Engineer: What are we working with?

Analyst: The target is an ACB domain-containing protein from Streptomyces, and the binder is a nanobody.

Target sequence: MSVGLDNPEFAQAAENIKRLTDTPDTDTRLKLYAYFQQAIIGDASTHAPAGTLDFAAKAKWHAWNEVRGMDQSEATLKYIELAKAVLQR
Starting nanobody, the first baseline: QVQLQESGGGLVQAGGSLRLSCAASGSISSINYMDWDRQAPGKQRELVATINKDGRTFYADSVKGRFTISRDNAKNTVYLQMNSLKPEDTAVYYCNALKLLEYIDAEMYWGQGTQVTVSS

Folding the sequences together gives this model.
């Protein structure tokens, strides 16, 4: 199975999420981000953003780090599943 | 607003142990992530350990197996147990907290730091 952007369903879900005008809550947005990053890149860097005032960067790293160890194919499917749930709201 | 106060730093010989405390002025039960960072002179601040509101932890490779982060929501306190200390652990240790808010917003709180010095 293709992973990340090589998966057509994943790529389409990402485009649909990008175009949303009715954005989901913070927790859901961070989970979408985390699964997306895990599917595309894999594990978050072990060098977390420390001492930064960029709250968003810290929140994003933490969310991504919570899915550490999830393989890219699983993250691809998790992203698609969550994106579908958000799009059907 | 939550204020954080670190304590427990000091001078210790290599191989020794210290326990750092981070006392919060308010409830920490809703804080999503509590972090210990450290900064040695002339170096970038680095994450040492983090604990989420469910108790799940993550450690920097340099301290894994030697340091343990924990949180006590009843006492509004986060701890860092530091064992098998090495001179390279010498740094100012900072406690900080990240609280996620509605609609892609967050608040971050941090303390003033506590000095840990490990002598050979």
């Amino acid at each position: 199975m293709s992973v990340g952007l090589d998966n057509p369903e994943f790529a389409q879900a990402a485009e649909n999420i990008k175009r949303l005008t009715d954005t989901p809550d913070t927790d859901t947005r961070l989970k979408l981000y985390a699964y997306f990053q895990q599917a595309i890149i894999g594990d978050a860097s072990t060098h977390a953003p420390a001492g930064t005032l960029d709250f968003a960067a810290k929140a994003k790293w933490h969310a991504w780090n919570e899915v550490r160890g999830m393989d890219q194919s699983e993250a691809t499917l998790k992203y698609i599943e969550l994106a579908k749930a958000v799009l059907q709201r | 607003q939550v204020q954080l106060q670190e304590s427990g730093g000091g001078l210790v010989q290599a191989g020794g142990s210290l326990r750092l405390s981070c006392a919060a002025s308010g409830s920490i039960s809703s804080i999503n992530y509590m972090d210990w960072d450290r900064q040695a002179p002339g170096k970038q601040r680095e994450l040492v350990a983090t604990i989420n509101k469910d108790g799940r932890t993550f450690y920097a490779d340099s301290v894994k197996g030697r340091f343990t982060i924990s949180r006590d929501n009843a006492k509004n306190t986060v701890y860092l147990q530091m064992n098998s200390l090495k001179p390279e652990d010498t740094a100012v240790y900072y406690c900080n907290a990240l609280k996620l808010l509605e609609y892609i917003d967050a608040e971050m709180y941090w303390g003033q730091g506590t000095q840990v010095t490990v002598s050979s």

Both are numbered sequentially along the chain shown, so the nanobody numbers follow no antibody scheme. Whatever we say here about binding is a calculated prediction, and the structures are modelled too, not measured.

Engineer: Where does the nanobody sit?

Analyst: In the model, on a mostly helical face of the target. That face mixes greasy and aromatic residues (Leu30, Phe55, Ala59, Trp61) with charged ones: Arg29, Lys58 and Lys60 are positive, Asp27 and Glu66 negative. The binder reaches it with all three CDR loops and some framework. A design becomes the new baseline only if it ranks higher.

Engineer: Start with Phe58Ile/Tyr103His. Binder Phe58, in CDR2, packs against target Thr46, Trp61, Asn65 and Arg68; binder Tyr103, in CDR3, makes a backbone hydrogen bond to target Thr26. Do these swaps reduce predicted affinity?

Analyst: Yes, it seems to decrease, so the baseline stands. The model offers no reliable pose, so the new contacts are unknown. Losing two large aromatic side chains may contribute, but the swaps can't be separated.

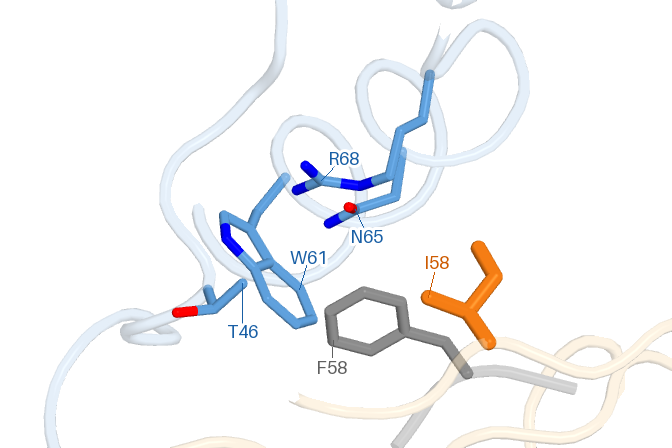
Phe58Ile on the binder, old side chain gray and new one orange, beside target Thr46, Trp61, Asn65 and Arg68 in blue. Only one of the repeated predictions is pictured each time, with dashes for its possible hydrogen bonds; the text counts only contacts that most of the models share.

Engineer: Next, Ala106Arg/Met108Asp, both in CDR3. Ala106 only grazes target Phe55, while Met108 packs on Phe55 and Lys58. Is binding lost?

Analyst: It declines, by prediction, and the baseline is kept. Again the pose is too uncertain to read. Arginine does bring bulk and positive charge close to target Lys58, which may be unwelcome.

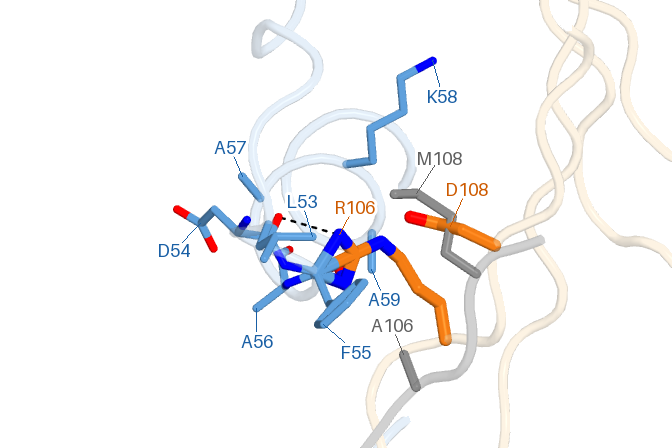
Ala106Arg and Met108Asp on the binder, with the target stretch from Leu53 to Ala59.

Engineer: Phe58Trp/Asn96Leu keeps an aromatic ring at 58. Asn96, in CDR3, hydrogen-bonds to target Lys58. Does this variant show enhanced affinity over the baseline?

Analyst: No, the predicted affinity is comparable, and the baseline doesn't change. Trp58 still packs on target Thr46, Trp61 and Asn65, trading Arg68 for Ala48. Leu96 loses its hydrogen bond, but binder Asp37 gains one to the backbone of target Gly51. The gains and losses may roughly cancel.

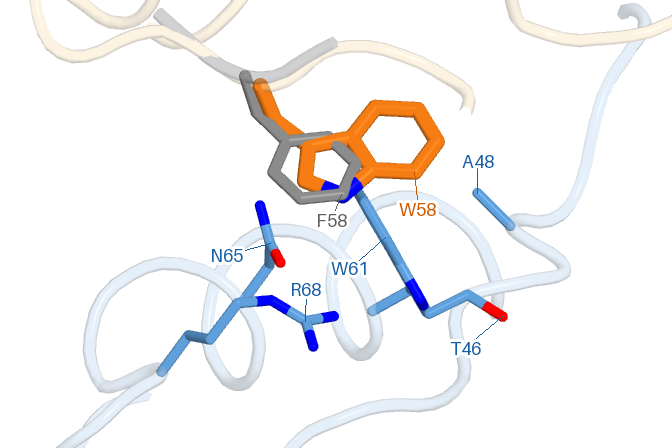
Phe58Trp on the binder, with target Thr46, Ala48, Trp61, Asn65 and Arg68.

Engineer: Asp35Tyr/Phe58Val, then. Asp35, in CDR1, has a salt bridge with target Lys58 and a hydrogen bond to His62; Phe58 has the packing we've described. Is the pair likely to strengthen binding?

Analyst: No, it probably weakens it, and by a lot. This design isn't adopted. There is no dependable pose, but tyrosine can't supply aspartate's negative charge to Lys58, and valine is much smaller than phenylalanine. Either could matter.

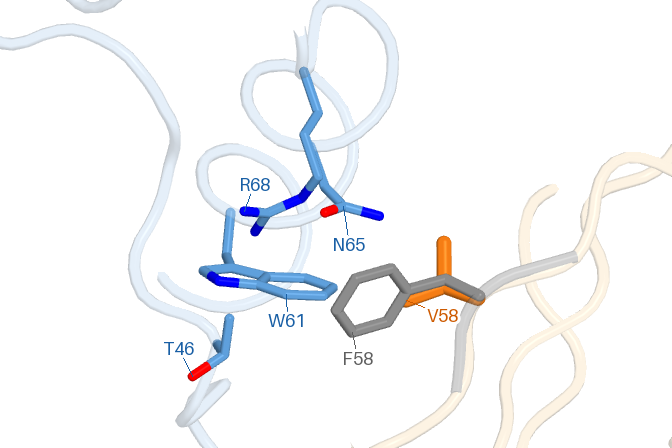
Phe58Val on the binder, laid onto the earlier design's pose, with target Thr46, Trp61, Asn65 and Arg68.

Engineer: Now Glu102Ser/Ile104Asp in CDR3. Glu102 lightly touches target Thr26. Ile104 makes a backbone hydrogen bond to Thr26 and packs on Arg29. Would this improve our hit?

Analyst: Yes, a large predicted improvement, and both swaps carry forward into the new baseline. Asp104 forms a salt bridge with target Lys60, and binder Tyr103 now packs on Arg29, Leu30 and Lys60. Opposite charges meeting is a likely reason, though Ser102, still a light contact, was never tested alone.

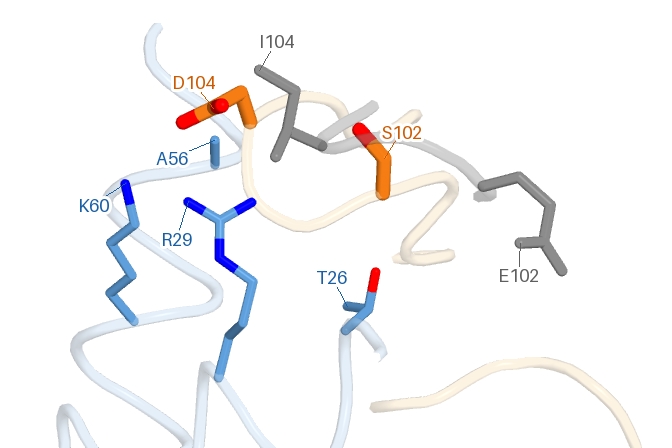
Glu102Ser and Ile104Asp, with the old binder laid onto the new pose, near target Thr26, Arg29, Ala56 and Lys60.

Engineer: On that baseline, Phe58Tyr/Leu98Phe. Phe58 now packs on target Trp61, Asn65 and Arg68; Leu98, in CDR3, packs on Lys58 and Ala59. Does affinity drop?

Analyst: Yes, the predicted drop is large, and the baseline holds. Yet Tyr58 keeps its three contacts, and Phe98 keeps both of its own and adds target Phe55. The contacts don't explain this result.

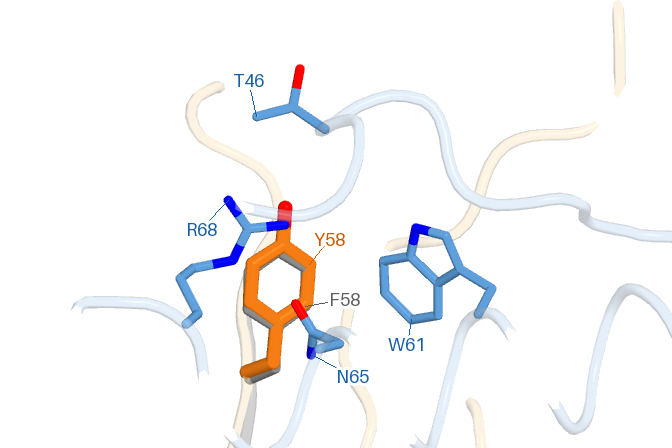
Phe58Tyr on the binder, with target Thr46, Trp61, Asn65 and Arg68.

Engineer: Leu98Val/Asp104Gly trims two side chains, the second being the one that pairs with target Lys60. Is binding preserved?

Analyst: No, it declines sharply in the prediction, so neither swap is kept. Val98 retains Lys58 but loses Ala59. Gly104 makes backbone hydrogen bonds to target Thr26 and Arg29, but has no side chain to pair with Lys60. That missing charge is a plausible cause, alongside the smaller residue at 98.

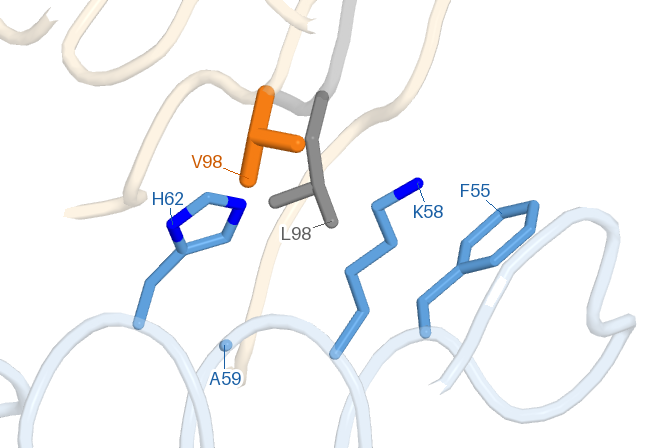
Leu98Val on the binder, with target Phe55, Lys58, Ala59 and His62.

Engineer: Tyr33Asn/Leu100Phe. Tyr33, in CDR1, packs on target His62 and Glu66 and hydrogen-bonds to Glu66; Leu100, in CDR3, packs on Thr26 and Leu30. Does this variant show enhanced affinity?

Analyst: No, diminished, according to the prediction, and the baseline remains. Asn33 reaches only His62, while Phe100 swaps Thr26 for Ala59. Asparagine is smaller and has no ring, which may cost contact, even though binder Arg56 picks up a salt bridge with Glu66.

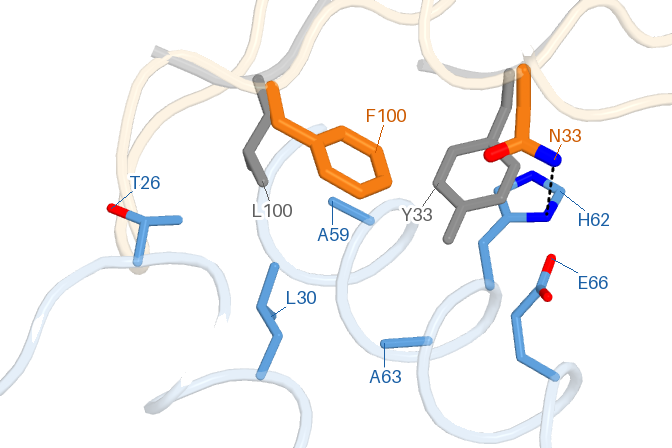
Tyr33Asn and Leu100Phe on the binder, with target Thr26, Leu30, Ala59, His62, Ala63 and Glu66.

Engineer: Asp35Thr/Met108Glu removes the acid that pairs with target Lys58 and puts another at 108, where methionine packs on Phe55 and Lys58. Likely to strengthen binding?

Analyst: Yes, likely, and both swaps join the baseline. Glu108 still packs on Phe55 and takes over the salt bridge with Lys58; Thr35 just brushes His62. Elsewhere, binder Tyr33 gains packing on Ala59 and a hydrogen bond to the backbone of Ala63, and Lys53 pairs with Asp27. A charge match at 108 probably helps, but the swaps came together.

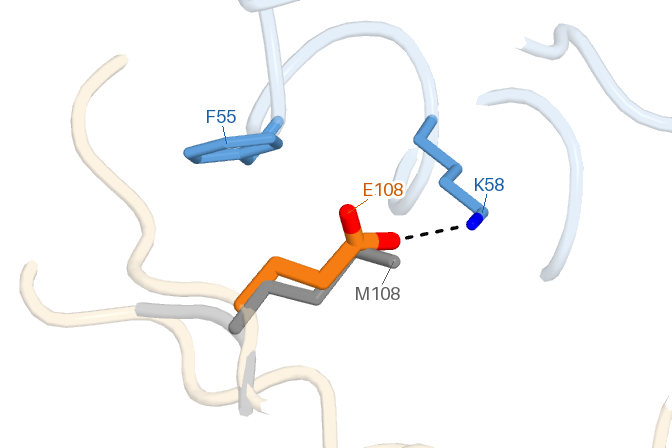
Met108Glu on the binder, with target Phe55 and Lys58.

Engineer: From there, Tyr103Ala/Glu107Lys. Tyr103 has its backbone hydrogen bond to target Thr26 and packs on Arg29, Leu30 and Lys60; Glu107 only skims Phe55. An improvement?

Analyst: No, a serious setback in the prediction, and the baseline is unchanged. Ala103 has only faint contacts, and Lys107 touches Phe55 as lightly as before. The lost bulk at 103 is the likelier reason, though not an isolated one.

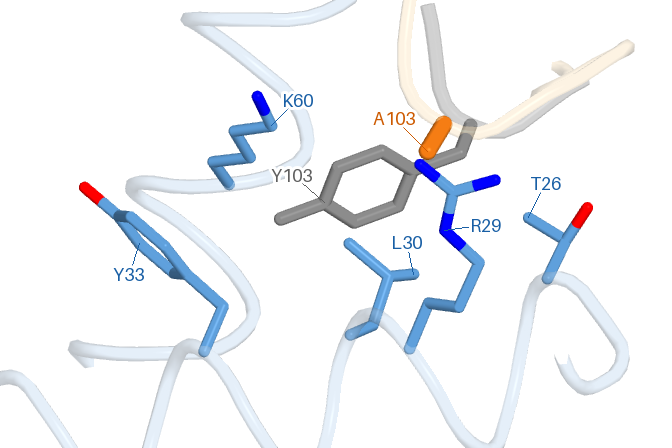
Tyr103Ala on the binder, with target Thr26, Arg29, Leu30, Tyr33 and Lys60.

Engineer: Tyr33Arg/Asn52Ser works around target Glu66: Tyr33 and Asn52, in CDR2, both hydrogen-bond to it. Tyr33 also packs on Ala59 and His62 and bonds to Ala63's backbone. Does affinity fall?

Analyst: Yes, far down, by prediction, so the baseline stays. Arg33 does form a salt bridge with Glu66, but loses Ala59 and the bond to Ala63's backbone. Ser52 hardly meets Glu66. The new charge pair apparently doesn't compensate for what the two swaps give up.

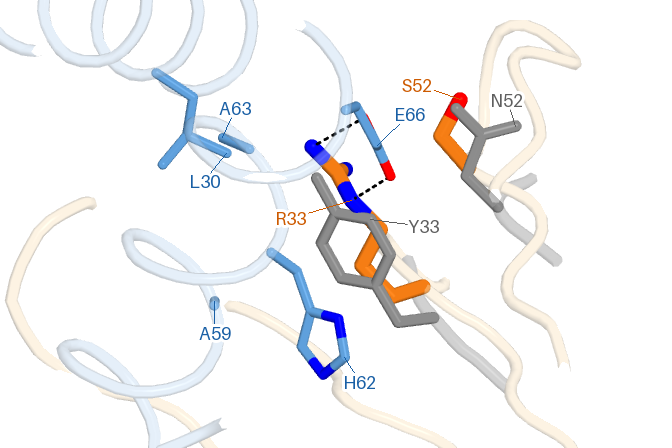
Tyr33Arg and Asn52Ser on the binder, with target Leu30, Ala59, His62, Ala63 and Glu66.

Engineer: Tyr103Glu/Asp104Met moves the acid one position along, from 104, where it pairs with target Lys60, to 103, where tyrosine packs. Is binding lost?

Analyst: Much of it, in the prediction; this one isn't carried forward. Glu103 pairs with target Arg29 and still packs on Leu30, but Met104 packs on Ala56 and leaves Lys60 without its salt bridge. That loss may outweigh the new pair.

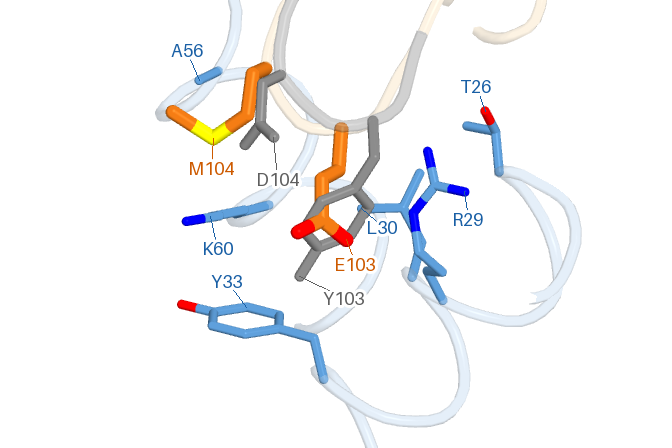
Tyr103Glu and Asp104Met on the binder, with target Thr26, Arg29, Leu30, Tyr33, Ala56 and Lys60.

Engineer: Thr50Ile/Leu100Pro. Thr50, in CDR2, lightly touches target His62; Leu100 packs on Thr26, Leu30 and Ala59. Is this better than the baseline?

Analyst: No, far weaker by prediction, and the baseline stands. Ile50 actually gains packing on Trp61 and His62. Pro100 loses Thr26, and binder Tyr33 loses Ala59 and its hydrogen bond to Glu66. Those losses fit the decline, but don't show which swap causes it.

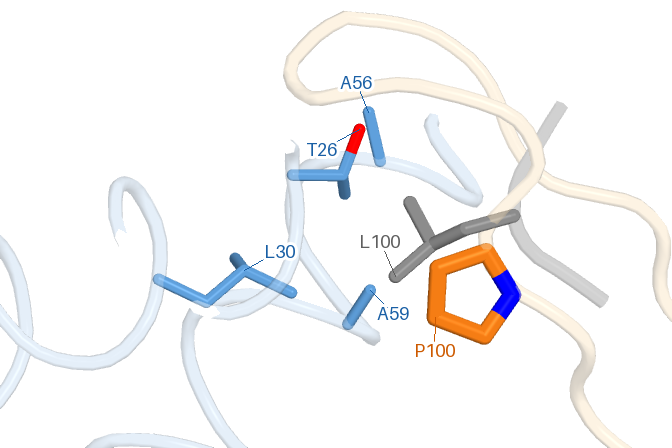
Leu100Pro on the binder, with target Thr26, Leu30, Ala56 and Ala59.

Engineer: Tyr103Asp/Asp104Gly changes the same neighbors, with their packing and their salt bridge to target Lys60. Likely to strengthen binding?

Analyst: No, it probably weakens it greatly, and the baseline is retained. Asp103 has no lasting target contact, and Gly104 only grazes Arg29 and Ala56. An acid at 103 doesn't replace the one at 104 here, and the tyrosine's bulk is gone too.

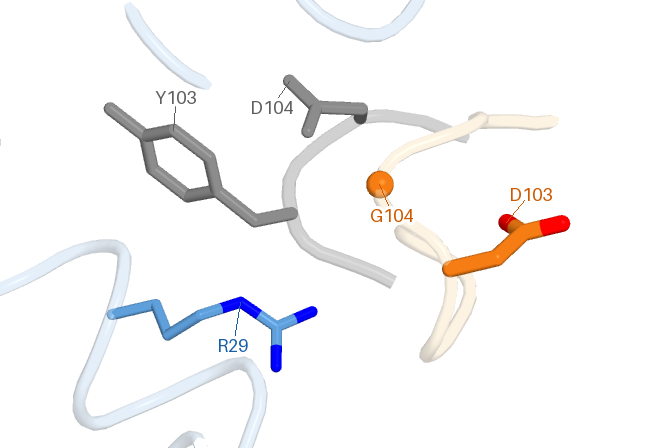
Tyr103Asp and Asp104Gly, with the old binder laid onto the new pose, near target Arg29.

Engineer: Leu98Thr/Leu100Arg. Leu98 packs on target Phe55, Lys58 and Ala59; Leu100 packs on Thr26, Leu30 and Ala59. Would this improve our hit?

Analyst: No, a large predicted setback, so both leucines stay. Arg100 gains a salt bridge with Asp27 and keeps Leu30 and Ala59, but Thr98 scarcely touches Ala59. Threonine is smaller and more polar than leucine, so lost greasy contact is a reasonable suspect.

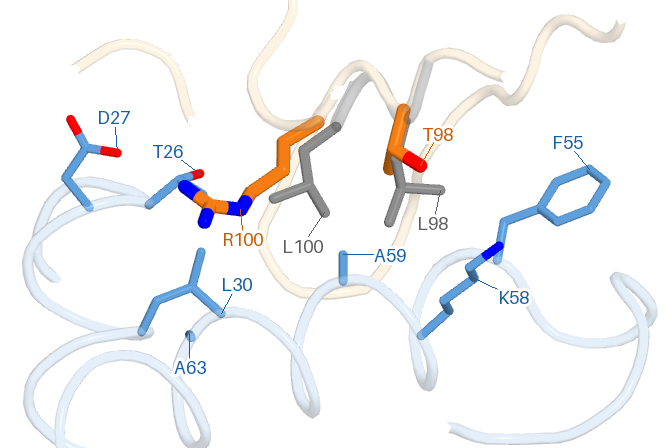
Leu98Thr and Leu100Arg on the binder, with target Thr26, Asp27, Leu30, Phe55, Lys58, Ala59 and Ala63.

Engineer: Tyr33Met/Arg56Lys. Tyr33 has its packing and hydrogen bonds around target Ala59, His62, Ala63 and Glu66; Arg56, in CDR2, has no steady contact. Does affinity decrease?

Analyst: Yes, markedly, in the prediction, and the baseline is unaltered. No trustworthy pose shows why. Methionine can't offer tyrosine's hydroxyl or ring, which may matter.

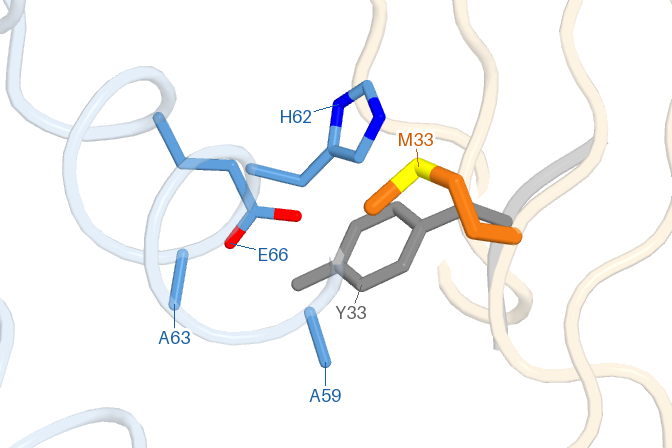
Tyr33Met on the binder, with target Ala59, His62, Ala63 and Glu66.

Engineer: Asn52Ile/Asp105Tyr. Asn52 hydrogen-bonds to target Glu66, and Asp105, in CDR3, lightly touches Ala56. Is binding preserved?

Analyst: No, a decline is predicted, and the baseline keeps its place. Ile52 packs on Glu66 but its side chain can't hydrogen-bond; Tyr105 touches Ala56 no more firmly than before. Arg56 gains a salt bridge with Glu66, while Lys53 loses its own with Asp27. A greasy side chain against an acid is probably a poor trade.

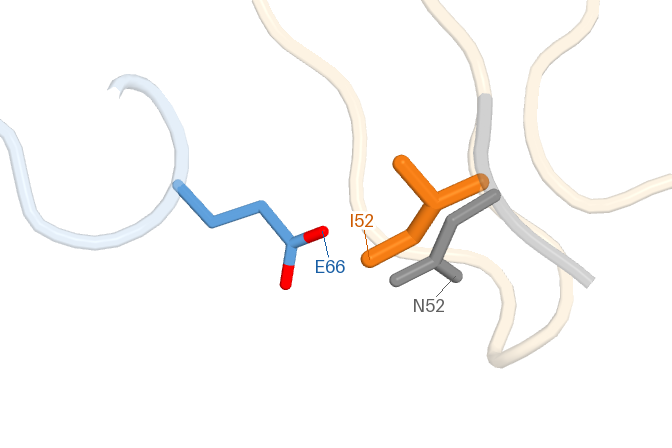
Asn52Ile on the binder, with target Glu66.

Engineer: And Tyr33Arg/Tyr103Ser, replacing both tyrosines with all the contacts we've listed?

Analyst: Not enhanced but strongly diminished, by prediction; the baseline survives. The pose is too unsure to interpret, though two aromatic side chains are lost at once.

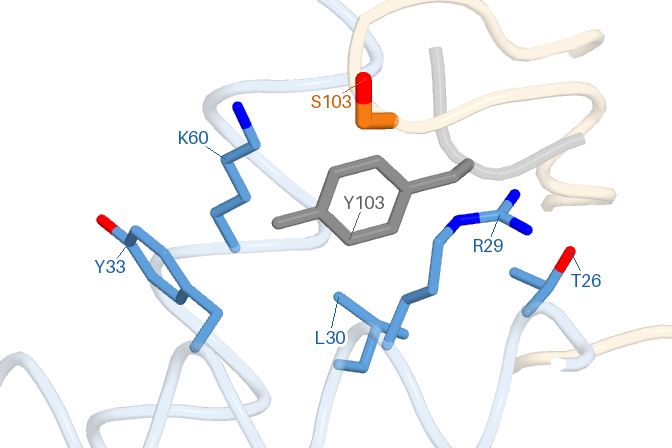
Tyr103Ser on the binder, with target Thr26, Arg29, Leu30, Tyr33 and Lys60.

Engineer: So which design comes out on top?

Analyst: The one carrying Glu102Ser, Ile104Asp, Asp35Thr and Met108Glu, predicted to be far better than the start.

Best design: QVQLQESGGGLVQAGGSLRLSCAASGSISSINYMTWDRQAPGKQRELVATINKDGRTFYADSVKGRFTISRDNAKNTVYLQMNSLKPEDTAVYYCNALKLLSYDDAEEYWGQGTQVTVSS

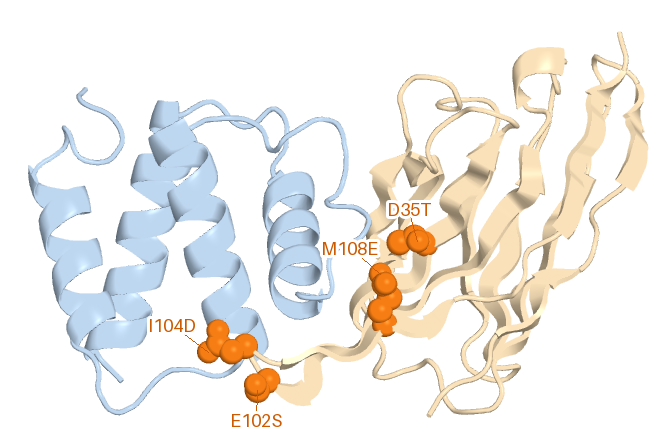
The whole final complex, target pale blue and binder pale orange, with the side chains that differ from the start as orange spheres.

Engineer: What does this target want from a binder?

Analyst: The predictions favor acids facing its lysines: Asp104 for Lys60 and Glu108 for Lys58. All three designs that removed Asp104 fell far back, always with a second swap. At 108, an acid alone may not be enough, since aspartate ranked lower beside Arg106.

They also favor tyrosine at 33 and 103. Every replacement tried ranked lower, including charged ones that formed new salt bridges, though always with a partner swap. Leucines at 98 and 100 suit the greasy patch around Leu30, Phe55 and Ala59, and Asn52 suits Glu66. At 58, keep phenylalanine; tryptophan looked tolerable, while the smaller isoleucine and valine came with losses, and tyrosine's poor showing remains unexplained.

What to avoid is shrinking the CDR3 contacts, stripping the acid from 104, or trusting one new salt bridge to pay for lost packing. Since the swaps came in pairs, testing them singly would sharpen each of these lessons.